The target is a bacterial aspartate dehydrogenase.

Target sequence: MSKFRIPKTNSVPYDSDKQIAVIKCSICTGEQVAGFKSKEDGHFTEVMLIRDAKDLEMFKKMYKVTEVKKEY

Starting antibody Fv, numbered sequentially along each chain: VH: EVQLVESGAEVKKPGSSVKVSCKASGYTFTDYIIHWVRQAPGQGLEWMGGIVIIYDYTYYAQKFQGRVTITADESTSTAYMELSSLRSEDTAVYYCARTSLEPPYVMDVWGQGTTVTVSS VL: QSALTQPASVSGSLGQSVTISCTGTSSDGGSFQGVSWYQQHPGKAPNLMIYETDRASGVSNRFSGSKSGNTASLTISGLQAEDEADYYCSSVKYLFIFVFGGGTKLTVL

Predicted starting complex, target first:
């Protein structure tokens, strides 16, 4: 099919069976990055910079995440 | 027809501010993100920031943090970009463009561009 | 600044094929999402052509996208005069953070 589709707005899915939502915190820079960590091998996929509470709320809404834990 | 129509050309003095509008039509305004991208004469495209309309959530390129403010008015389906403390290197064409809130994150519709000239 | 590197210019003769490369750098991390391609004629706004290997509606099948490692490529076959334009690749580093390549001027000989 040569048709290019751009779907209407919905949350971007993640596979909660295999991934956990975390915020990785850099001790060196203080930067916080929200993303998903694989339960199988611990691989972290970065999604979004978290500068304040509005960023965190946006991440939760976009991915339908209820809880996010910080990791260092 | 899906359209983004921008406000007219502006000539500004250094140190002033400019506010460019981008009026959307032909689609549900709150379903999309509006981005601002500029292009200096003879140069490439430079992303400035964007706004997720339904959440009133903004994110700015680090280069413009503190000088750019992006807003939207749902009642008029219009997004705005205001750039303050203008310098001659801010002379550029300023585009608005939309993306879906779901992947793929592509700019599928662009405004016609607004030329902003900063001269003394 | 751009973390996507494109050649400044490419050229090809009518009816031939050209390929424009877009190479990411590891210094921006490994979070780049899919690559999109935009065509810009002089005095006009950019126009979405391709996302990854998928063509936007109305885009000729002479345009194709591919990727190998850190390099995405736009291939234009059967070059026509109207293909003469600037071409930009783009990607998303983190959600909402867009990056554009420096652009490639295509000259049709």
């Amino acid at each position: 099919m040569s048709k290019f589709r751009i779907p209407k707005t919905n949350s971007v899915p993640y596979d909660s069976d295999k991934q956990i939502a975390v915020i990785k915190c850099s001790i060196c820079t203080g930067e916080q990055v929200a993303g998903f960590k694989s339960k199988e091998d611990g691989h972290f996929t970065e999604v979004m910079l978290i500068r304040d509470a509005k960023d965190l709320e946006m991440f939760k809404k976009m991915y339908k995440v209820t809880e996010v834990k910080k990791e260092y | 027809e899906v359209q983004l129509v921008e406000s007219g050309a502006e000539v500004k003095k250094p140190g002033s501010s400019v506010k460019v509008s981008c009026k959307a039509s032909g689609y549900t305004f709150t379903d999309y993100i509006i981005h601002w991208v500029r292009q200096a004469p003879g140069q490439g495209l430079e992303w400035m920031g964007g706004i997720v309309i339904i959440y009133d959530y903004t994110y700015y390129a680090q280069k413009f943090q503190g000088r750019v403010t992006i807003t939207a008015d749902e009642s008029t389906s219009t997004a705005y970009m205001e750039l303050s403390s203008l310098r001659s290197e801010d002379t550029a064409v300023y585009y608005c463009a939309r993306t879906s809130l779901e992947p793929p994150y592509v700019m599928d519709v662009w405004g016609q561009g607004t030329t902003v000239t900063v001269s003394s | 600044q751009s973390a996507l590197t494109q050649p400044a210019s490419v050229s090809g003769s009518l009816g031939q094929s050209v390929t424009i490369s877009c190479t990411g750098t590891s210094s921006d991390g490994g979070s780049f999402q899919g690559v999109s391609w935009y065509q810009q004629h002089p005095g006009k706004a950019p126009n979405l052509m391709i996302y990854e290997t998928d063509r936007a509606s109305g885009v000729s099948n002479r345009f194709s996208g591919s990727k190998s490692g850190n390099t995405a490529s736009l291939t234009i076959s059967g070059l026509q005069a109207e293909d003469e334009a600037d071409y930009y690749c783009s990607s998303v580093k983190y959600l909402f953070i867009f990056v554009f390549g420096g652009g490639t001027k295509l000259t049709v000989l």

Every structure and effect described here comes from computer modelling of the interface rather than from measurement.

The first mutant, heavy S100→Y + V106→Y, leaves predicted binding about the same. Both edits sit in CDR-H3. Heavy Y106 keeps the valine's contact with target F4 and also reaches target I6, while heavy Y100 finds no steady partner. The extra aromatic surface brings no net gain, so the starting design remains the template, the best design so far on which each mutant is built.

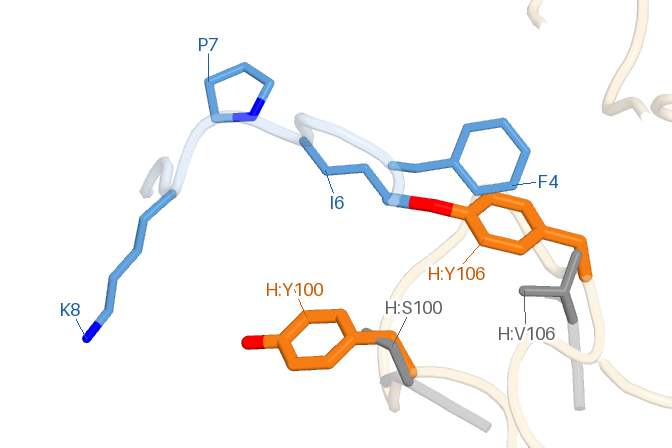
Heavy S100→Y + V106→Y near target F4 and I6, with old side chains gray, new ones orange and target residues blue. Each close-up shows one of several predicted models, with close polar atoms joined by dashes; only those that persist from model to model count as bonds in the text.

Heavy Y57→N + light K93→R is a better predicted binder. In CDR-H2, the smaller asparagine gives up target M48 but still lies against target K54 and M58 and hydrogen-bonds to D55. Light R93, in CDR-L3, makes no steady contact. As the pose shifts, the heavy D56 backbone bonds to target K54 and heavy Y59 meets target M58, suggesting a closer fit to this helix. Both edits enter the template.

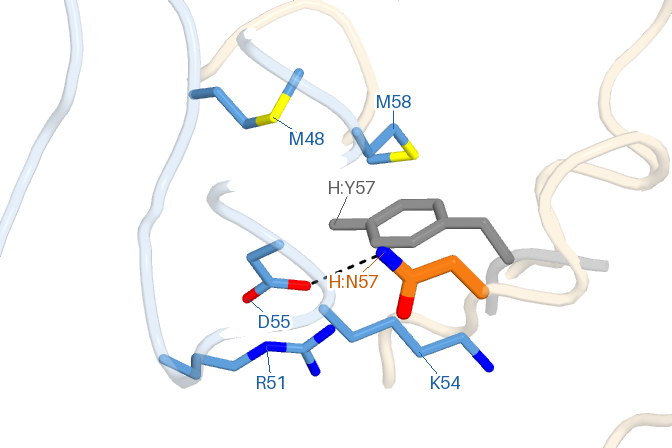
Heavy Y57→N among target M48, K54, D55 and M58.

With heavy Y55→F + P103→E, the modelled interaction gets stronger. Heavy F55, in CDR-H2, covers target M58, K61 and M62 as the tyrosine did, so this largely nonpolar contact needs no hydroxyl. In CDR-H3, heavy E103 forms a salt bridge with target K8, where the proline had no partner. Either edit could be responsible, and both are carried forward.

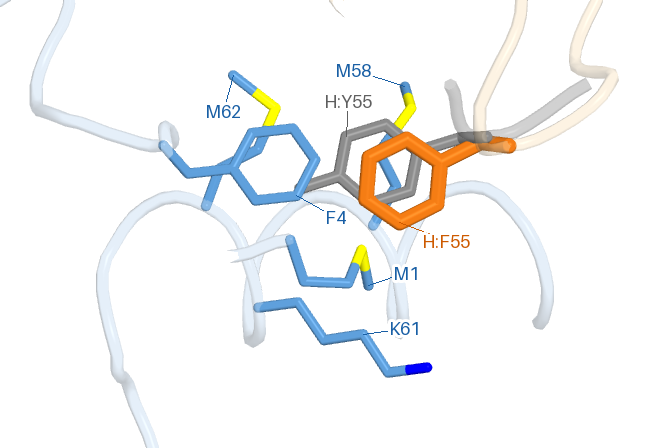
Heavy Y55→F beside target M58, K61 and M62.

Heavy V52→Y + D56→Y is expected to hurt. Heavy Y52 still touches target M58, and the backbone bond from heavy position 56 to target K54 survives, but heavy Y59 loses target M58. Two more rings may crowd CDR-H2 against the helix. The template stays as it is.

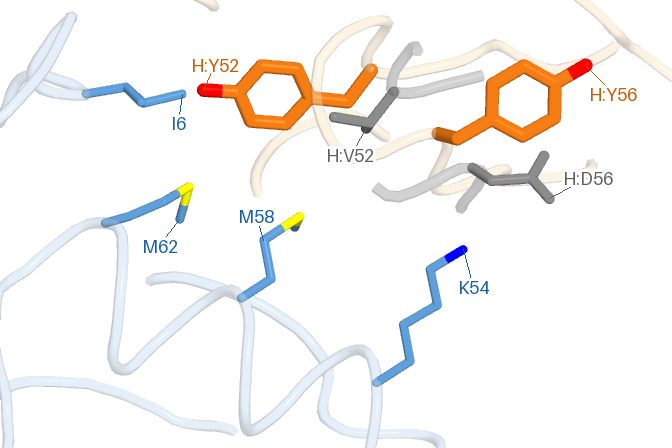
Heavy V52→Y + D56→Y with target K54, M58 and M62.

Heavy E102→Y + light V92→H comes out level in the prediction. Heavy position 102 trades a salt bridge with target R5 for ring packing against target K8, perhaps an even exchange. Light position 92 has no steady contact before or after. Neither edit is kept.

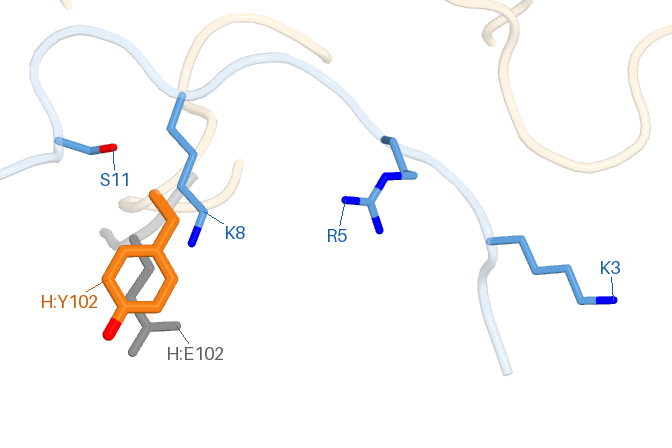
Heavy E102→Y near target R5 and K8.

The mutant heavy E102→Y + Y105→L is a poorer predicted binder and is set aside. The salt bridge to target R5 goes again, and heavy Y102 now rests on target V12 and M62, bonding to the latter's backbone. Heavy position 105 has no steady partner either way. Since E102→Y was tolerated in the previous pairing, suspicion falls on the leucine, though the contacts do not show why.

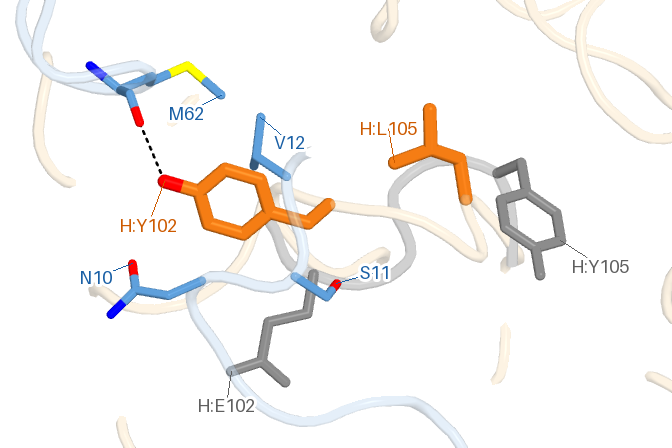
Heavy E102→Y + Y105→L near target S11, V12 and M62, with the old binder laid onto the new pose.

Heavy Y59→D + E102→Y is predicted to weaken binding greatly and is discarded. The mutant's pose is too uncertain for its contacts to be read. In the template, heavy Y59 lies across target R51 and M58. A short, charged aspartate probably cannot replace that broad surface, and removing the salt bridge to target R5 may add to the cost.

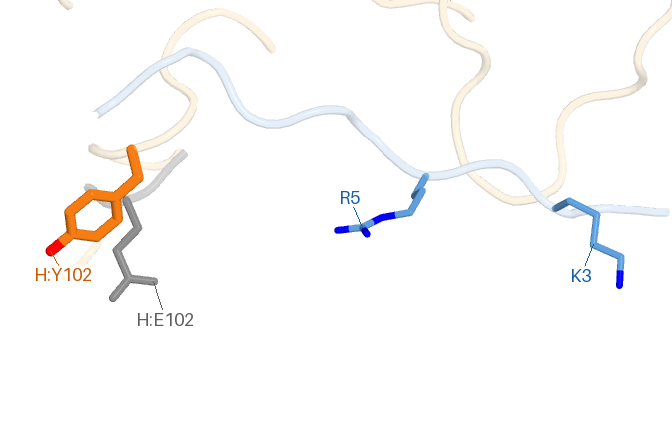
Heavy E102→Y with target K3 and R5.

Heavy Y105→N + light E52→F comes out behind in the prediction. Neither original residue has a steady contact, and the replacements add little: heavy N105 grazes target N10, and light F52, in CDR-L2, brushes target K8. The pose shifts, but the contacts leave the decline unexplained. The template is unchanged.

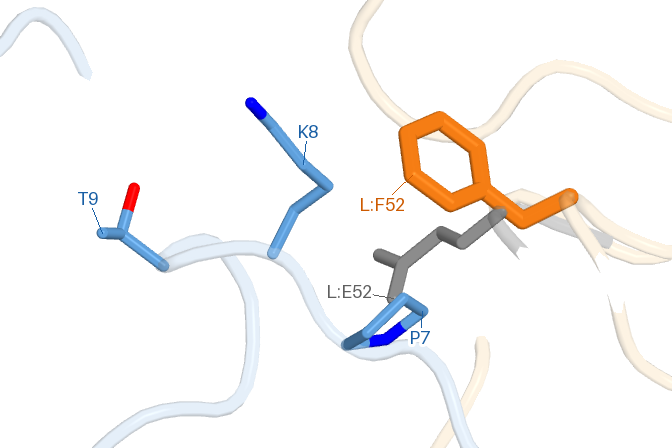
Light E52→F beside target P7, K8 and T9.

Heavy N57→R + light S31→Y makes little difference to predicted binding and is not adopted. Heavy R57 replaces hydrogen bonds to target R51 and D55 with salt bridges to target D52 and D55, but also sits near the positive target R51 and K54. Attraction and repulsion may cancel on this patch of mixed charge. Light position 31 only skims target E46 in either form.

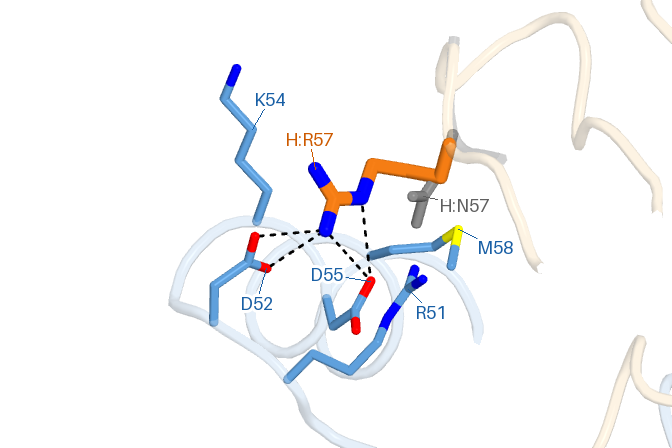
Heavy N57→R among target R51, D52, K54 and D55.

After heavy N57→Y + light Q33→R, the modelled interaction gets much weaker. The restored tyrosine regains target M48 but lacks the asparagine's bond to target R51. Backbone bonds from heavy D56 and T58 to target K54 and R51 also vanish, as does heavy Y59's contact with target M58. Light R33 gains a bond to the target E46 backbone, but the losses along CDR-H2 seem to outweigh it. Both edits are dropped.

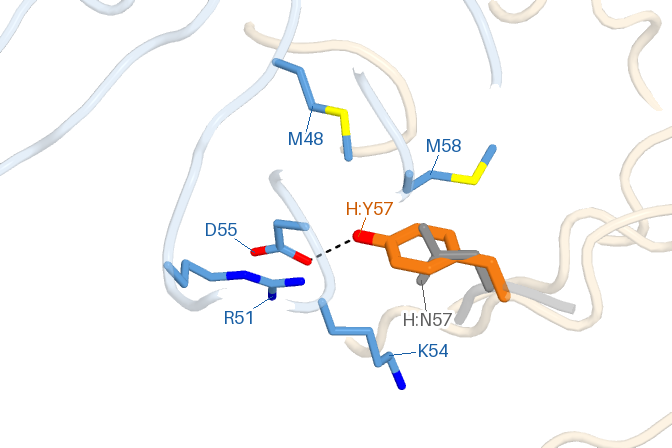
Heavy N57→Y near target M48, R51, K54 and D55, with the old binder superposed on the new pose.

Heavy Y105→A + light Q33→G gives a poorer predicted binder, so the template holds. Heavy A105 just reaches target I6, while light G33 loses the glutamine's faint touch on target E46. So little direct contact changes that the cause may lie in loop shape, which trimming these side chains could loosen.

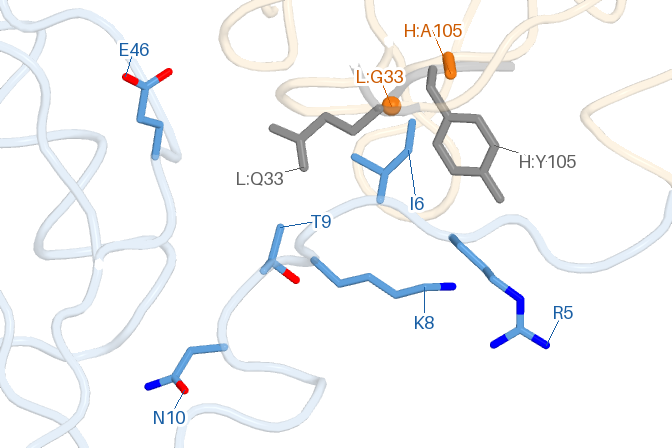
Heavy Y105→A + light Q33→G with target I6 and E46.

Light Q33→K + A56→L is predicted to strengthen binding. From CDR-L1, the long lysine turns a glancing contact into a hydrogen bond with the backbone of target E46, and its charge plausibly suits that acidic residue. Light L56, in CDR-L2, has no steady partner, although an indirect role is possible. In the shifted pose, heavy Y105 settles against target S11. This mutant becomes the template.

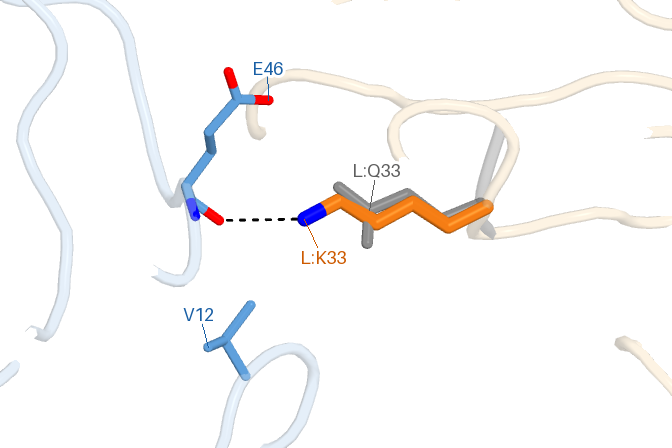
Light Q33→K near target V12 and E46, with the old binder laid onto the new pose.

Heavy I54→G + Y105→L falls far behind in the prediction and is discarded. The glycine gives up a faint contact with target R5, and the leucine loses target S11. New contacts form around target F4 and I6, but hydrogen bonds disappear between heavy N57 and target R51, light K33 and target E46, and light L95 and target V47. The new packing appears to be poor compensation.

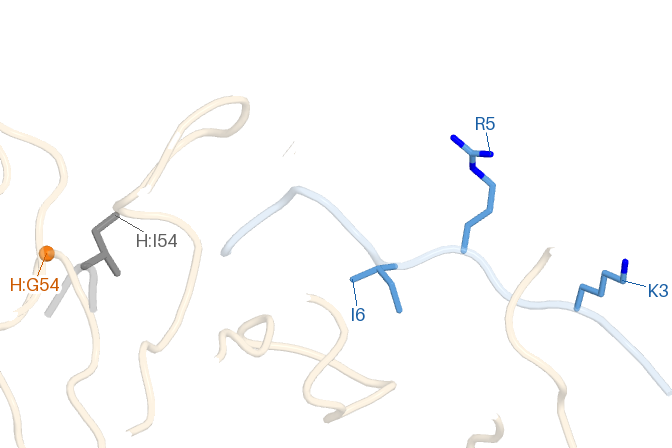
Heavy I54→G beside target K3, R5 and I6.

Heavy Y105→L + light D28→G is expected to hurt badly. Contact with target S11 is lost again, together with light K33's bond to target E46. Light position 28 has no steady target contact, though glycine could make CDR-L1 more flexible. The repeated losses suggest that the heavy Y105 ring helps hold the pose, and the template retains it.

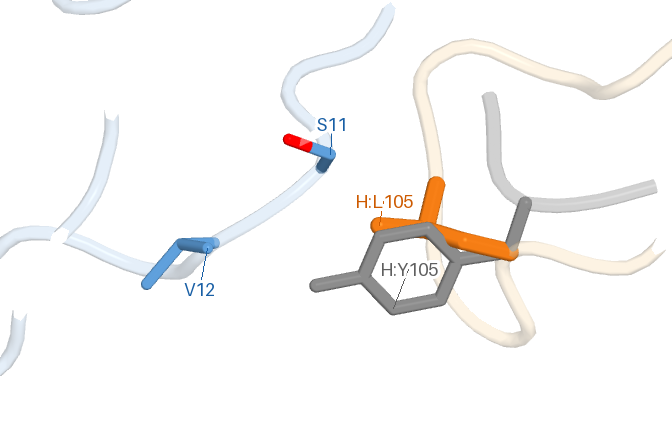
Heavy Y105→L next to target S11 and V12.

The mutant heavy N57→Q + Y59→Q is a much poorer predicted binder and is not kept. Heavy Q57, one methylene longer than asparagine, still bonds to target D55 but no longer to target R51. Heavy Q59 touches target R51 but loses M58, which an aromatic face probably suits better. Contacts with target S11 and E46 are also lost as the pose moves.

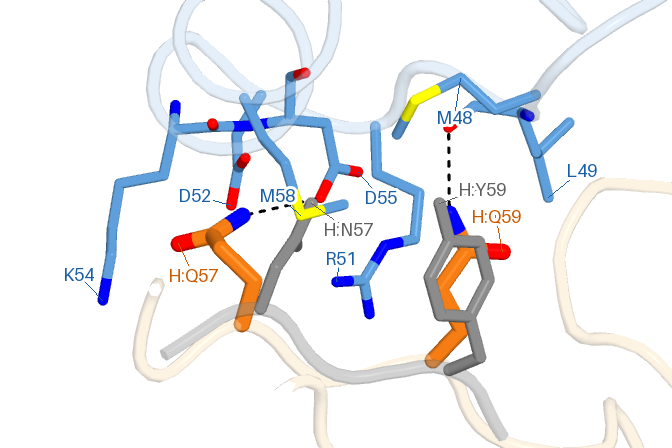
Heavy N57→Q + Y59→Q near target R51, D55 and M58, with the old binder superposed on the new pose.

With heavy V52→A + L101→P, the modelled interaction gets weaker. Heavy A52 still reaches target M58, although heavy Y59 slips off it. Heavy P101 loses the leucine's nonpolar contact with target P7 and may also constrain the CDR-H3 backbone. Neither edit goes forward.

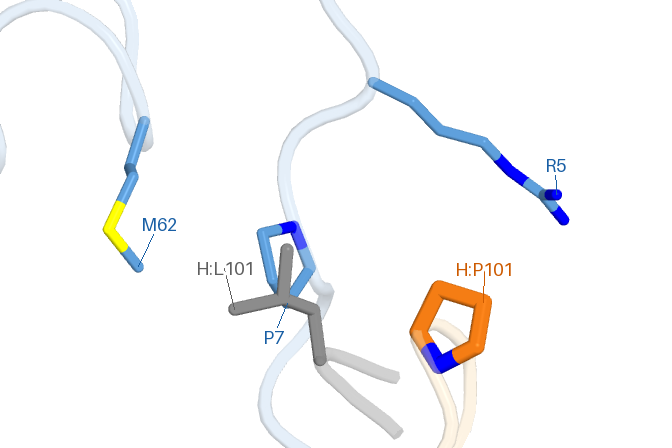
Heavy L101→P with target R5, P7 and M62.

Heavy F55→Y + Y59→W is predicted to weaken binding, leaving the template in place. Heavy Y55 covers the same residues as the phenylalanine. Heavy W59 keeps target R51 but leaves M58 for target M48, L49 and D55, while the light chain loses its bonds to the backbone of target E46 and V47. The larger ring may win local contacts at the expense of the overall fit.

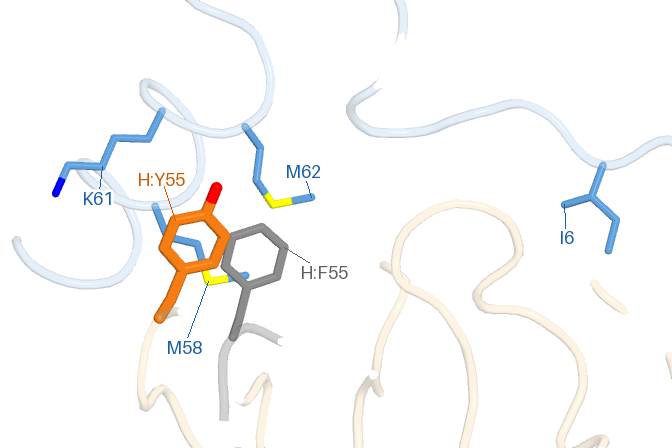
Heavy F55→Y beside target M58, K61 and M62.

Heavy P104→Q + light Y94→L roughly ties with the template in the prediction and is not adopted. Heavy Q104 hydrogen-bonds to target S11, where the proline simply rested against it. In CDR-L3, light L94 covers target V33, E46, M48 and L49 just as the tyrosine does, suggesting that this surface accepts aliphatic as well as aromatic bulk.

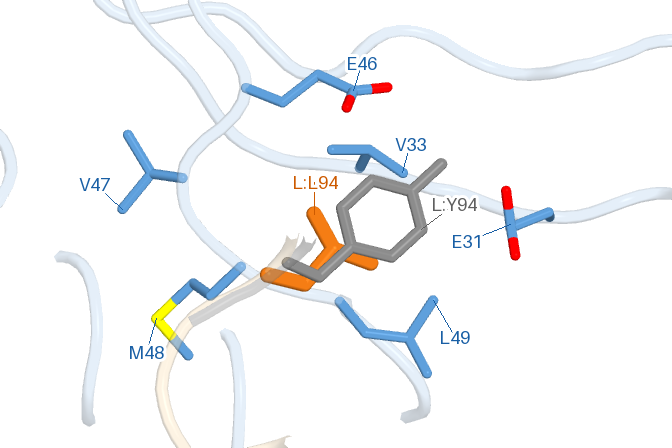
Light Y94→L among target V33, E46, M48 and L49.

The best design overall carries heavy Y55→F + Y57→N + P103→E and light Q33→K + A56→L + K93→R. It is a far better predicted binder than the start, with a confidently modelled interface.

Final sequence: VH: EVQLVESGAEVKKPGSSVKVSCKASGYTFTDYIIHWVRQAPGQGLEWMGGIVIIFDNTYYAQKFQGRVTITADESTSTAYMELSSLRSEDTAVYYCARTSLEEPYVMDVWGQGTTVTVSS VL: QSALTQPASVSGSLGQSVTISCTGTSSDGGSFKGVSWYQQHPGKAPNLMIYETDRLSGVSNRFSGSKSGNTASLTISGLQAEDEADYYCSSVRYLFIFVFGGGTKLTVL

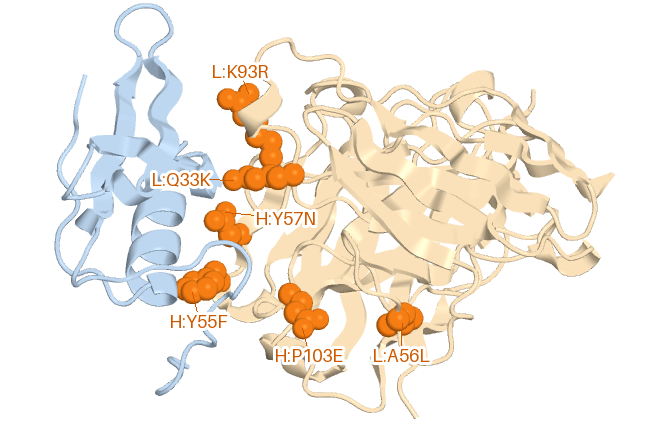
The final complex, with the target pale blue, the binder pale orange and side chains that differ from the start as orange spheres.

The predictions favor a binder that fits CDR-H2 closely to the target helix around M58. That means a compact valine at heavy 52, phenylalanine at heavy 55 over target M58, K61 and M62, asparagine at heavy 57 bonding to target R51 and D55, and tyrosine at heavy 59 across target R51 and M58.

Along the target strand from E46 to L49, they favor positive charge beside nonpolar bulk. Light K33 bonds to the target E46 backbone, and light R93 forms a salt bridge with that residue in the final model. Light 94 takes tyrosine or leucine, light L95 pairs backbones with target V47, and light F96 reaches target M58 and M62 on the helix.

In CDR-H3, the models favor keeping heavy L101 on target P7 and heavy Y105 on target S11. Every mutant replacing that tyrosine is predicted to bind less well. Heavy E103's salt bridge is absent from the final model, so its role is uncertain.

The predictions discourage crowding CDR-H2 with more or larger rings, replacing heavy Y59, and cutting loop residues down to glycine. Because the edits come in pairs, these preferences are inferences, but together they favor preserving the hydrogen bonds to target R51, E46 and V47 over simply adding contacts.